Engineer: The target is a Rap1a/Tai family immunity protein from the Burkholderia cepacia complex.

Target sequence: MKRLLVSAMTATVCAQALAADGNELYGWLTSADPMTQMRALGYVQGVLDQDHFSGEAEKFLVAKGAPASPMKHVCRPNGQTGQQIVDIVRRELEQHPEDRTEPGAQIVWSAFVTAFPCRS

Starting minibinder sequence: SEILEKLANIISKIFVNSKSKNLAQELGSFFSQGFENEEEMLIAMAKYLIEKYEKEQPEKIEELKEILEELEQ

Structure prediction before any mutation:
Amino acid sequence: MKRLLVSAMTATVCAQALAADGNELYGWLTSADPMTQMRALGYVQGVLDQDHFSGEAEKFLVAKGAPASPMKHVCRPNGQTGQQIVDIVRRELEQHPEDRTEPGAQIVWSAFVTAFPCRS
Amino acid sequence: SEILEKLANIISKIFVNSKSKNLAQELGSFFSQGFENEEEMLIAMAKYLIEKYEKEQPEKIEELKEILEELEQ
């Protein structure tokens, strides 16, 4: 029993660490606590960094002969600040509260691919 | 601790205005280090920002230095 309880607690912690939903992300983004806001900034920026890496990796594979993927990517203008990035995500969550049960990473990516699609 | 709140606020403002390509790594490394308390982490963040962001955000770095000096009294 104690071994099963430890395993269950470990699994629960891992699942919570893997996914934040839009409700949690919105709470972070609207918190008055600067530490919580910095955690949200890191989360949002990490999602965008992963998209950038994935897009660069796809370009490399296509140059080597792989077929182009239908996956869309984000093409941000240079010089966006963390404040602009956070504001875009916060506004998306405010305008679409019905989507807050979706994964936070999906919400961030969707907001940015819509706002800053890659042309062509 | 009002001075600690001021420190957290200016650190947050510097990070949200950052144009660093490594911002997620920078923030992730501090939150993952296992500091004993929030003050210790904020002081470490402040010293890092002074070293790395003085040219990018000189006015905010000067404010950060003043707050850090006040805290260390």
């Amino acid at each position: 029993m104690k071994r099963l309880l430890v395993s269950a607690m470990t699994a629960t912690v891992c699942a919570q660490a893997l996914a934040a939903d839009g409700n949690e992300l919105y709470g972070w983004l609207t918190s008055a606590d600067p530490m919580t806001q910095m955690r949200a900034l890191g989360y949002v920026q990490g999602v965008l960094d992963q998209d950038h890496f994935s897009g660069e990796a796809e370009k490399f594979l296509v140059a080597k002969g792989a077929p182009a993927s239908p996956m869309k990517h984000v093409c941000r203008p240079n010089g966006q600040t963390g404040q602009q990035i956070v504001d875009i995500v916060r506004r998306e969550l405010e305008q679409h509260p019905e989507d807050r049960t979706e994964p936070g990473a999906q919400i961030v990516w969707s907001a940015f691919v819509t706002a800053f699609p890659c042309r062509s | 601790s009002e001075i600690l709140e001021k420190l957290a606020n200016i650190i947050s403002k510097i990070f949200v205005n950052s144009k660093s390509k490594n911002l997620a790594q920078e923030l992730g490394s501090f939150f993952s280090q296992g500091f004993e308390n929030e003050e210790e982490m904020l002081i470490a963040m402040a010293k890092y920002l002074i070293e790395k962001y003085e040219k990018e955000q000189p006015e905010k770095i000067e404010e950060l230095k003043e707050i850090l000096e006040e805290l260390e009294q």

Analyst: None of these binders has been made or tested, so every structure and binding effect is a prediction.

Engineer: The first mutant is Phe31→Ile. Phe31, in the binder's second helix, rests against the target's Met35, Met38 and Arg39. How does this affect the bound state?

Analyst: It is predicted to be strongly destabilised, and the mutant has no reliable docked position. Isoleucine is hydrophobic too, but it probably cannot cover both methionines and the arginine's stem as a broad, flat ring does. The starting sequence remains the working design.

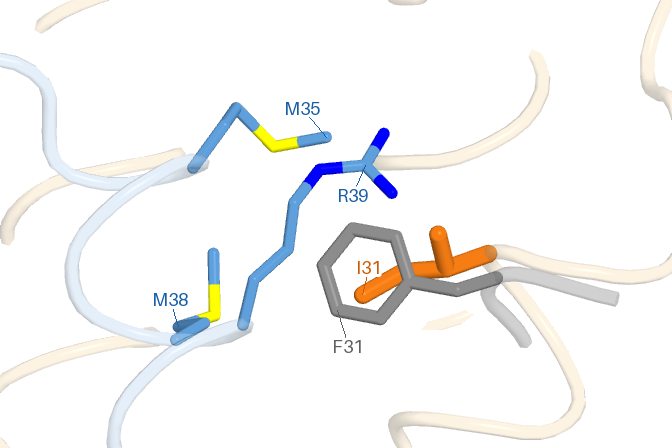
Phe31→Ile overlaid on the earlier pose near target Met35, Met38 and Arg39, with the old side chain gray, the new one orange and target residues blue. These views use one predicted model apiece and draw its polar contacts as dashes; only those that persist from model to model count as bonds in the text.

Engineer: Ala24, also in the binder's second helix, touches target Gln45. True or false: with Ala24→His, the binder no longer binds as well as the working design.

Analyst: True, it is predicted to bind less well, and its placement becomes uncertain. An imidazole ring may be too bulky where a methyl group sits against the target's helix. Ala24 stays.

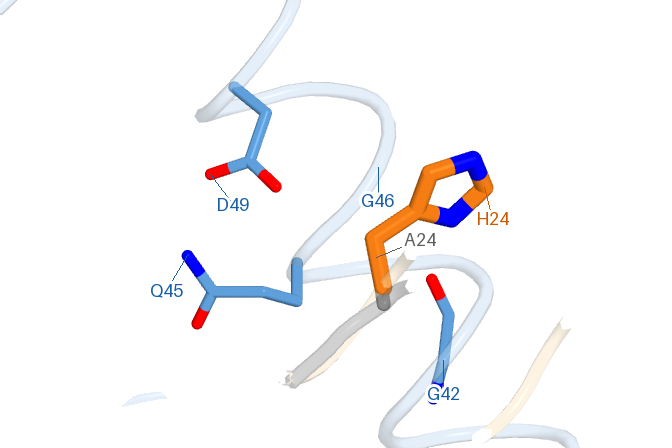
Ala24→His with target Gly42, Gln45, Gly46 and Asp49.

Engineer: Its neighbour Leu23 lies against target Leu41. Does the Leu23→Trp mutant lose affinity?

Analyst: Yes, a great deal of predicted affinity is lost, so we keep leucine. No trustworthy arrangement of the complex emerges. The likely problem is that a large, rigid indole cannot fit where two leucines meet.

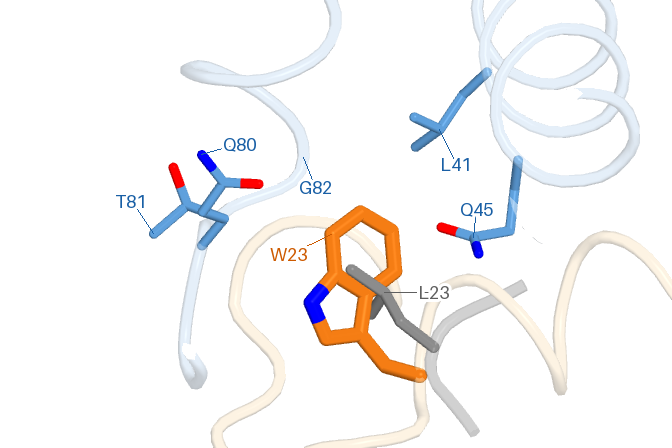
Leu23→Trp with target Leu41, Gln45, Gln80, Thr81 and Gly82.

Engineer: Val16, in the binder's first helix, touches target Gln83 and makes backbone hydrogen bonds with Gly82 and Gln83. Leu27, in the second, contacts target Met38, Leu41 and Gly42. If we make Val16→Lys + Leu27→Ala, do we lose affinity?

Analyst: Yes, predicted affinity falls, and neither substitution is kept. The binding geometry is unclear. Lysine may bring a charge into a sheltered spot, and alanine may leave a cavity, but this pair cannot tell us which matters.

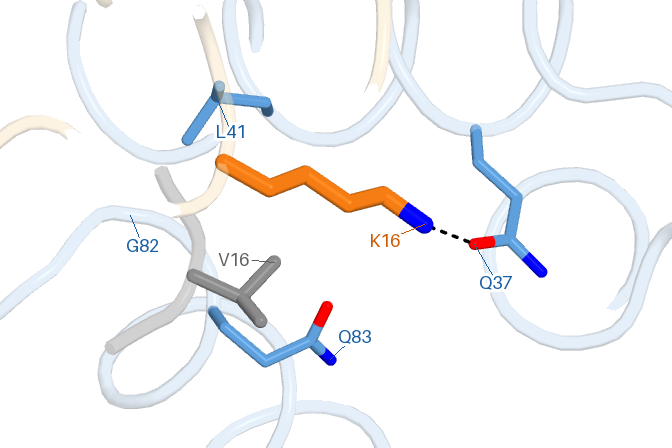
Val16→Lys with target Gln37, Leu41, Gly82 and Gln83.

Engineer: What's the verdict on Leu27→Phe alone, at that same contact with target Met38, Leu41 and Gly42?

Analyst: Very unfavourable, with much weaker predicted binding and no dependable pose. Gly42 has no side chain, so the target's helix can approach closely, and a ring at binder position 27 may hold it away. Leu27 stays.

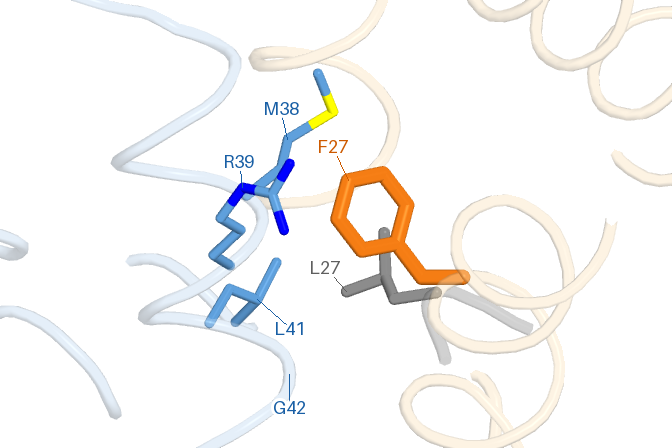
Leu27→Phe overlaid on the earlier pose, with target Met38, Arg39, Leu41 and Gly42.

Engineer: In the binder's first helix, Ala8 touches target Pro34, and Ser12 touches Pro34 and Met38. What does Ala8→Arg + Ser12→Asn do to the bound state?

Analyst: It is sharply destabilised in the prediction, which no longer settles on a docking mode. Both new side chains are larger and polar, plausibly a poor match for proline and methionine, though either could be responsible. The working design is still the starting one.

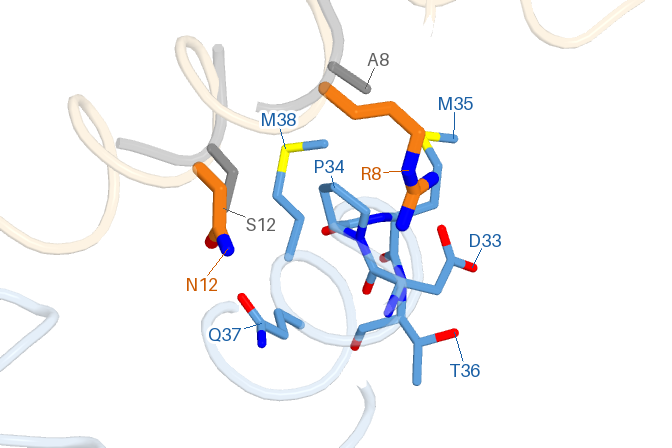
Ala8→Arg + Ser12→Asn overlaid on the earlier pose, with target residues Asp33 through Met38.

Engineer: Back to binder Val16, which sits against target Gln83 and bonds to the backbone of Gly82 and Gln83. True or false: Val16→Leu binds less well than the working design.

Analyst: False; it is predicted to bind far better, and becomes the working design. Leu16 keeps those contacts, and binder Ser18 adds a backbone hydrogen bond to Gly82. Leucine reaches further and suits a helix better than valine, which may help seat this helix end and the following loop against the target's backbone.

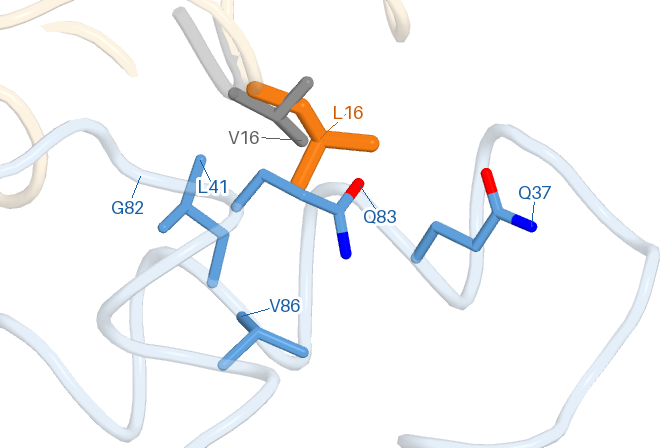
Val16→Leu with target Gln37, Leu41, Gly82, Gln83 and Val86.

Engineer: Next door, binder Phe15 leans on target Met38. Does the Phe15→Trp mutant lose affinity?

Analyst: No, it gains predicted affinity, and Trp15 joins Leu16 in the working design. The indole spans Met38, Leu41 and Gly42, and that wider hydrophobic cover probably explains the gain. Other contacts move too. Binder Asn9 meets target Pro34, Lys21 bonds to the backbone of target Arg76, and Glu5 comes near the like-charged target Asp33. Binder Leu23 leaves Leu41, while Ser12 loses Pro34 and a hydrogen bond to Gln37.

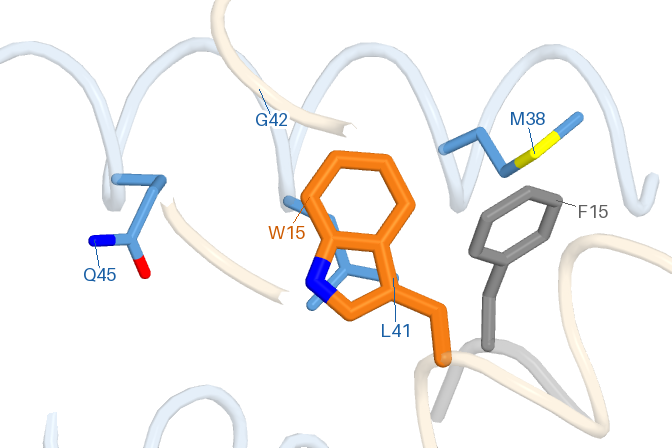
Phe15→Trp with target Met38, Leu41, Gly42 and Gln45.

Engineer: Ile11, a turn earlier in that helix, also presses on target Met38. If we make Ile11→Thr, do we lose affinity?

Analyst: Yes, predicted affinity falls steeply, so Ile11 stays. Threonine still touches Met38, but the binder shifts. Trp15 loses target Leu41 and Asn9 loses Pro34, although Ser12 recovers its earlier contacts and Leu27 meets Met38. A smaller, more polar side chain probably supports the hydrophobic cluster less well.

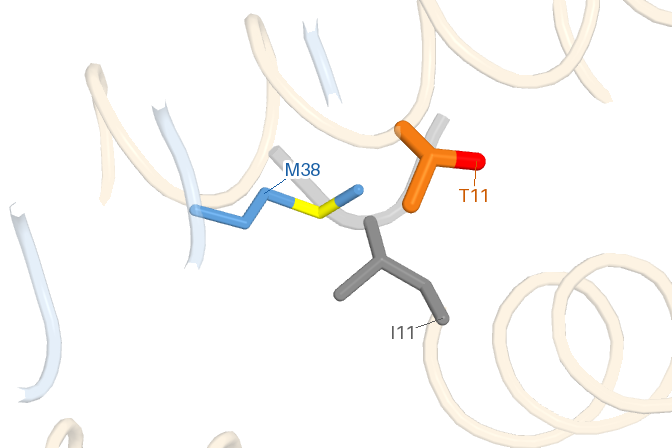
Ile11→Thr with target Met38.

Engineer: What's the verdict on Ala24→Gly, which removes the binder's methyl group next to target Gln45?

Analyst: Strongly unfavourable: predicted binding is much weaker, and the binder cannot be placed with confidence. Glycine gives up the contact and tends to loosen helices. Since histidine also fared poorly, the position seems to need a small, helix-friendly side chain. We keep alanine.

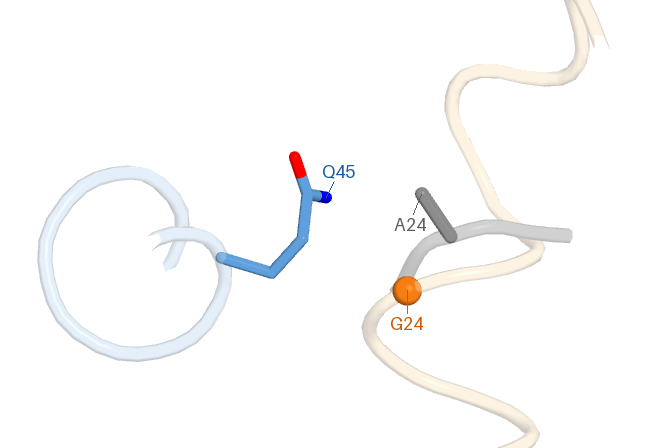
Ala24→Gly with target Gln45.

Engineer: How does the bound state respond to Ile11→Glu, again where the binder's isoleucine meets target Met38?

Analyst: It is predicted to be destabilised, and Ile11 is retained. Glutamate only grazes Met38. Trp15 loses target Leu41 and Gly42, and Leu16 loses its own contact with Leu41, while Ser12 and Leu23 regain old partners. Both replacements suggest that position 11 needs a nonpolar side chain, though the contacts don't explain why threonine costs more.

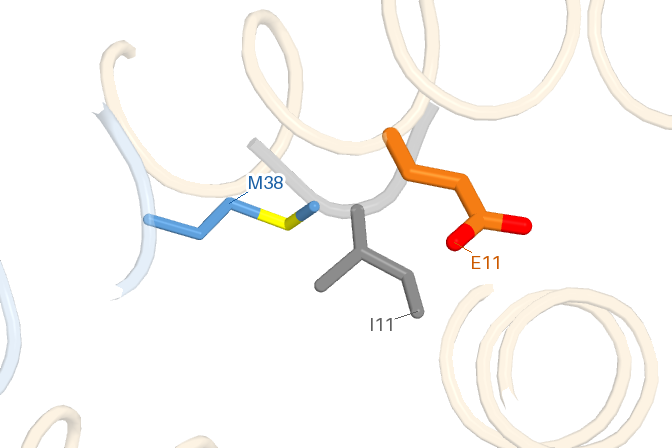
Ile11→Glu with target Met38.

Engineer: Binder Ser12 now touches target Met38. Lys21, at the start of the second helix, lies against target Arg76 and hydrogen bonds to its backbone and to Asn78. True or false: Ser12→Leu + Lys21→Met weakens binding.

Analyst: False; predicted binding improves, and both enter the working design. Leu12 covers target Pro34, Gln37 and Met38. Met21 still rests on Arg76, without the hydrogen bonds. Binder Glu5 now touches Pro34 and is clear of Asp33. Extra hydrophobic burial could help, as could removing a positive charge beside an arginine, but neither substitution can be credited separately.

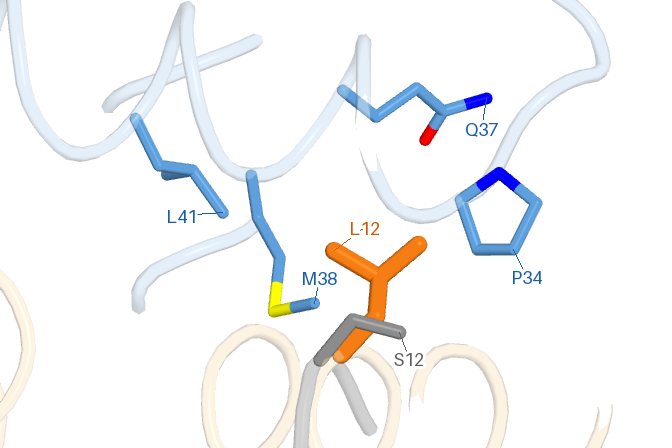
Ser12→Leu with target Pro34, Gln37, Met38 and Leu41.

Engineer: Gly28, in the binder's second helix, just brushes target Gly42. Does the Gly28→Ala mutant lose affinity?

Analyst: No, predicted affinity is about the same. Ala28 reaches target Gln45, and binder Gln25 forms a hydrogen bond with target Asp49. There seems to be room for a methyl group, but with no clear gain the working design keeps glycine.

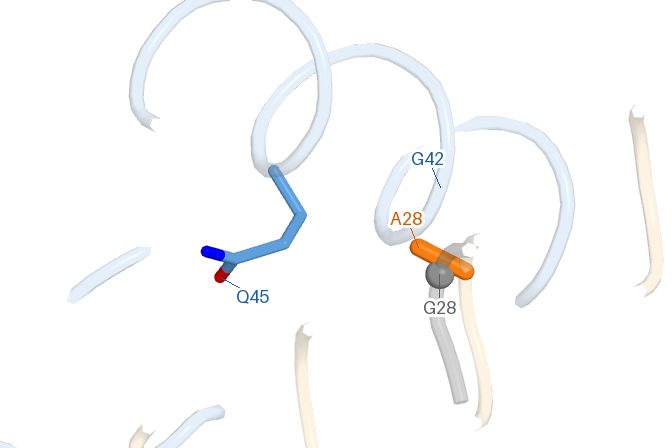
Gly28→Ala with target Gly42 and Gln45.

Engineer: Lys19, in the loop between the binder's first two helices, lies along target Gly79 and Thr81. If we make Lys19→Leu, do we lose affinity?

Analyst: Yes, the predicted loss is large, and Lys19 stays. Leucine touches the same two residues, so the contacts don't account for it. Perhaps a flexible chain with a charged tip suits this polar loop better than a branched hydrophobic one.

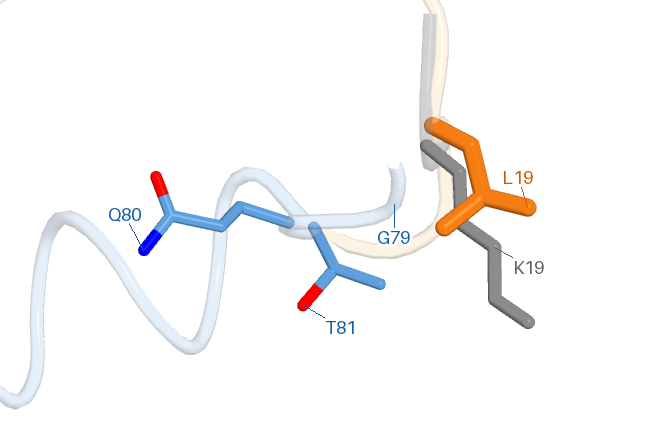
Lys19→Leu with target Gly79, Gln80 and Thr81.

Engineer: Glu5, early in the binder's first helix, touches target Pro34. What's the verdict on Glu5→Gln?

Analyst: Neutral, with predicted binding essentially unchanged. Gln5 keeps Pro34 and adds a hydrogen bond to target Asp33. At the edge of the interface, that bond may merely replace one to water. The working design keeps Glu5.

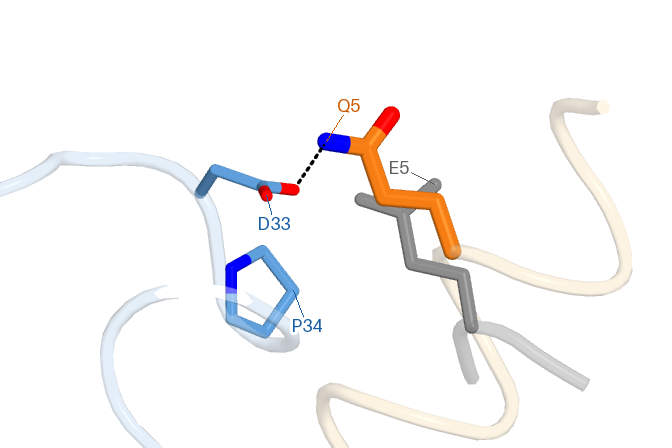
Glu5→Gln with target Asp33 and Pro34.

Engineer: Gln25, in the binder's second helix, makes only glancing contact with target Gln45 and Asp49. How would you characterise the effect of Gln25→Arg on the bound state?

Analyst: Its predicted stability is roughly unaltered. Arg25 settles against Asp49 and forms a salt bridge, but the cost of shedding water and ordering a long side chain may cancel the benefit. Gln25 stays.

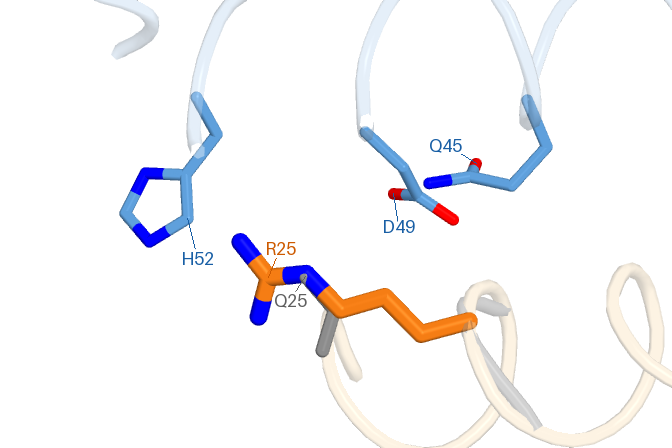
Gln25→Arg with the old binder overlaid on the new pose, beside target Gln45, Asp49 and His52.

Engineer: Which design is best overall?

Analyst: The one carrying Ser12→Leu + Phe15→Trp + Val16→Leu + Lys21→Met. It is predicted to bind far better than the start, with a confidently modelled interface.

Final sequence: SEILEKLANIILKIWLNSKSMNLAQELGSFFSQGFENEEEMLIAMAKYLIEKYEKEQPEKIEELKEILEELEQ

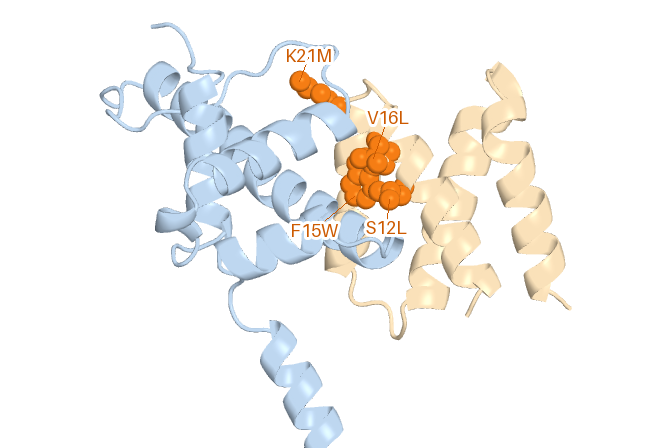
The final complex, with the target pale blue, the binder pale orange and the side chains that differ from the start as orange spheres.

Engineer: So what does this target want from a binder?

Analyst: The predictions favour close hydrophobic cover of the target helix bearing Pro34, Met35, Met38, Leu41 and Gly42. On the binder, that means nonpolar Ile11, the wide ring of Trp15 and aromatic Phe31 gathered around Met38. Leu12 adds to that cover, though its benefit appears only together with Met21. The third helix supplies Glu38, Met41 and Leu42 against target Met35, with Glu38 also pairing with Arg39, but these positions are not varied here.

At the neighbouring patch, the predictions favour binder Leu16, whose backbone joins that of Ser18 in bonding to the target around Gly82 and Gln83. They also favour lysine over leucine at position 19, and a small alanine at position 24 against target Gln45.

They argue against polar residues at binder position 11, losing the ring at 31, and glycine or histidine at 24. Aromatic bulk at 23 or 27 also fares badly, at least in the starting design. New hydrogen bonds or salt bridges at the rim, to target Asp33 or Asp49, bring no clear predicted gain.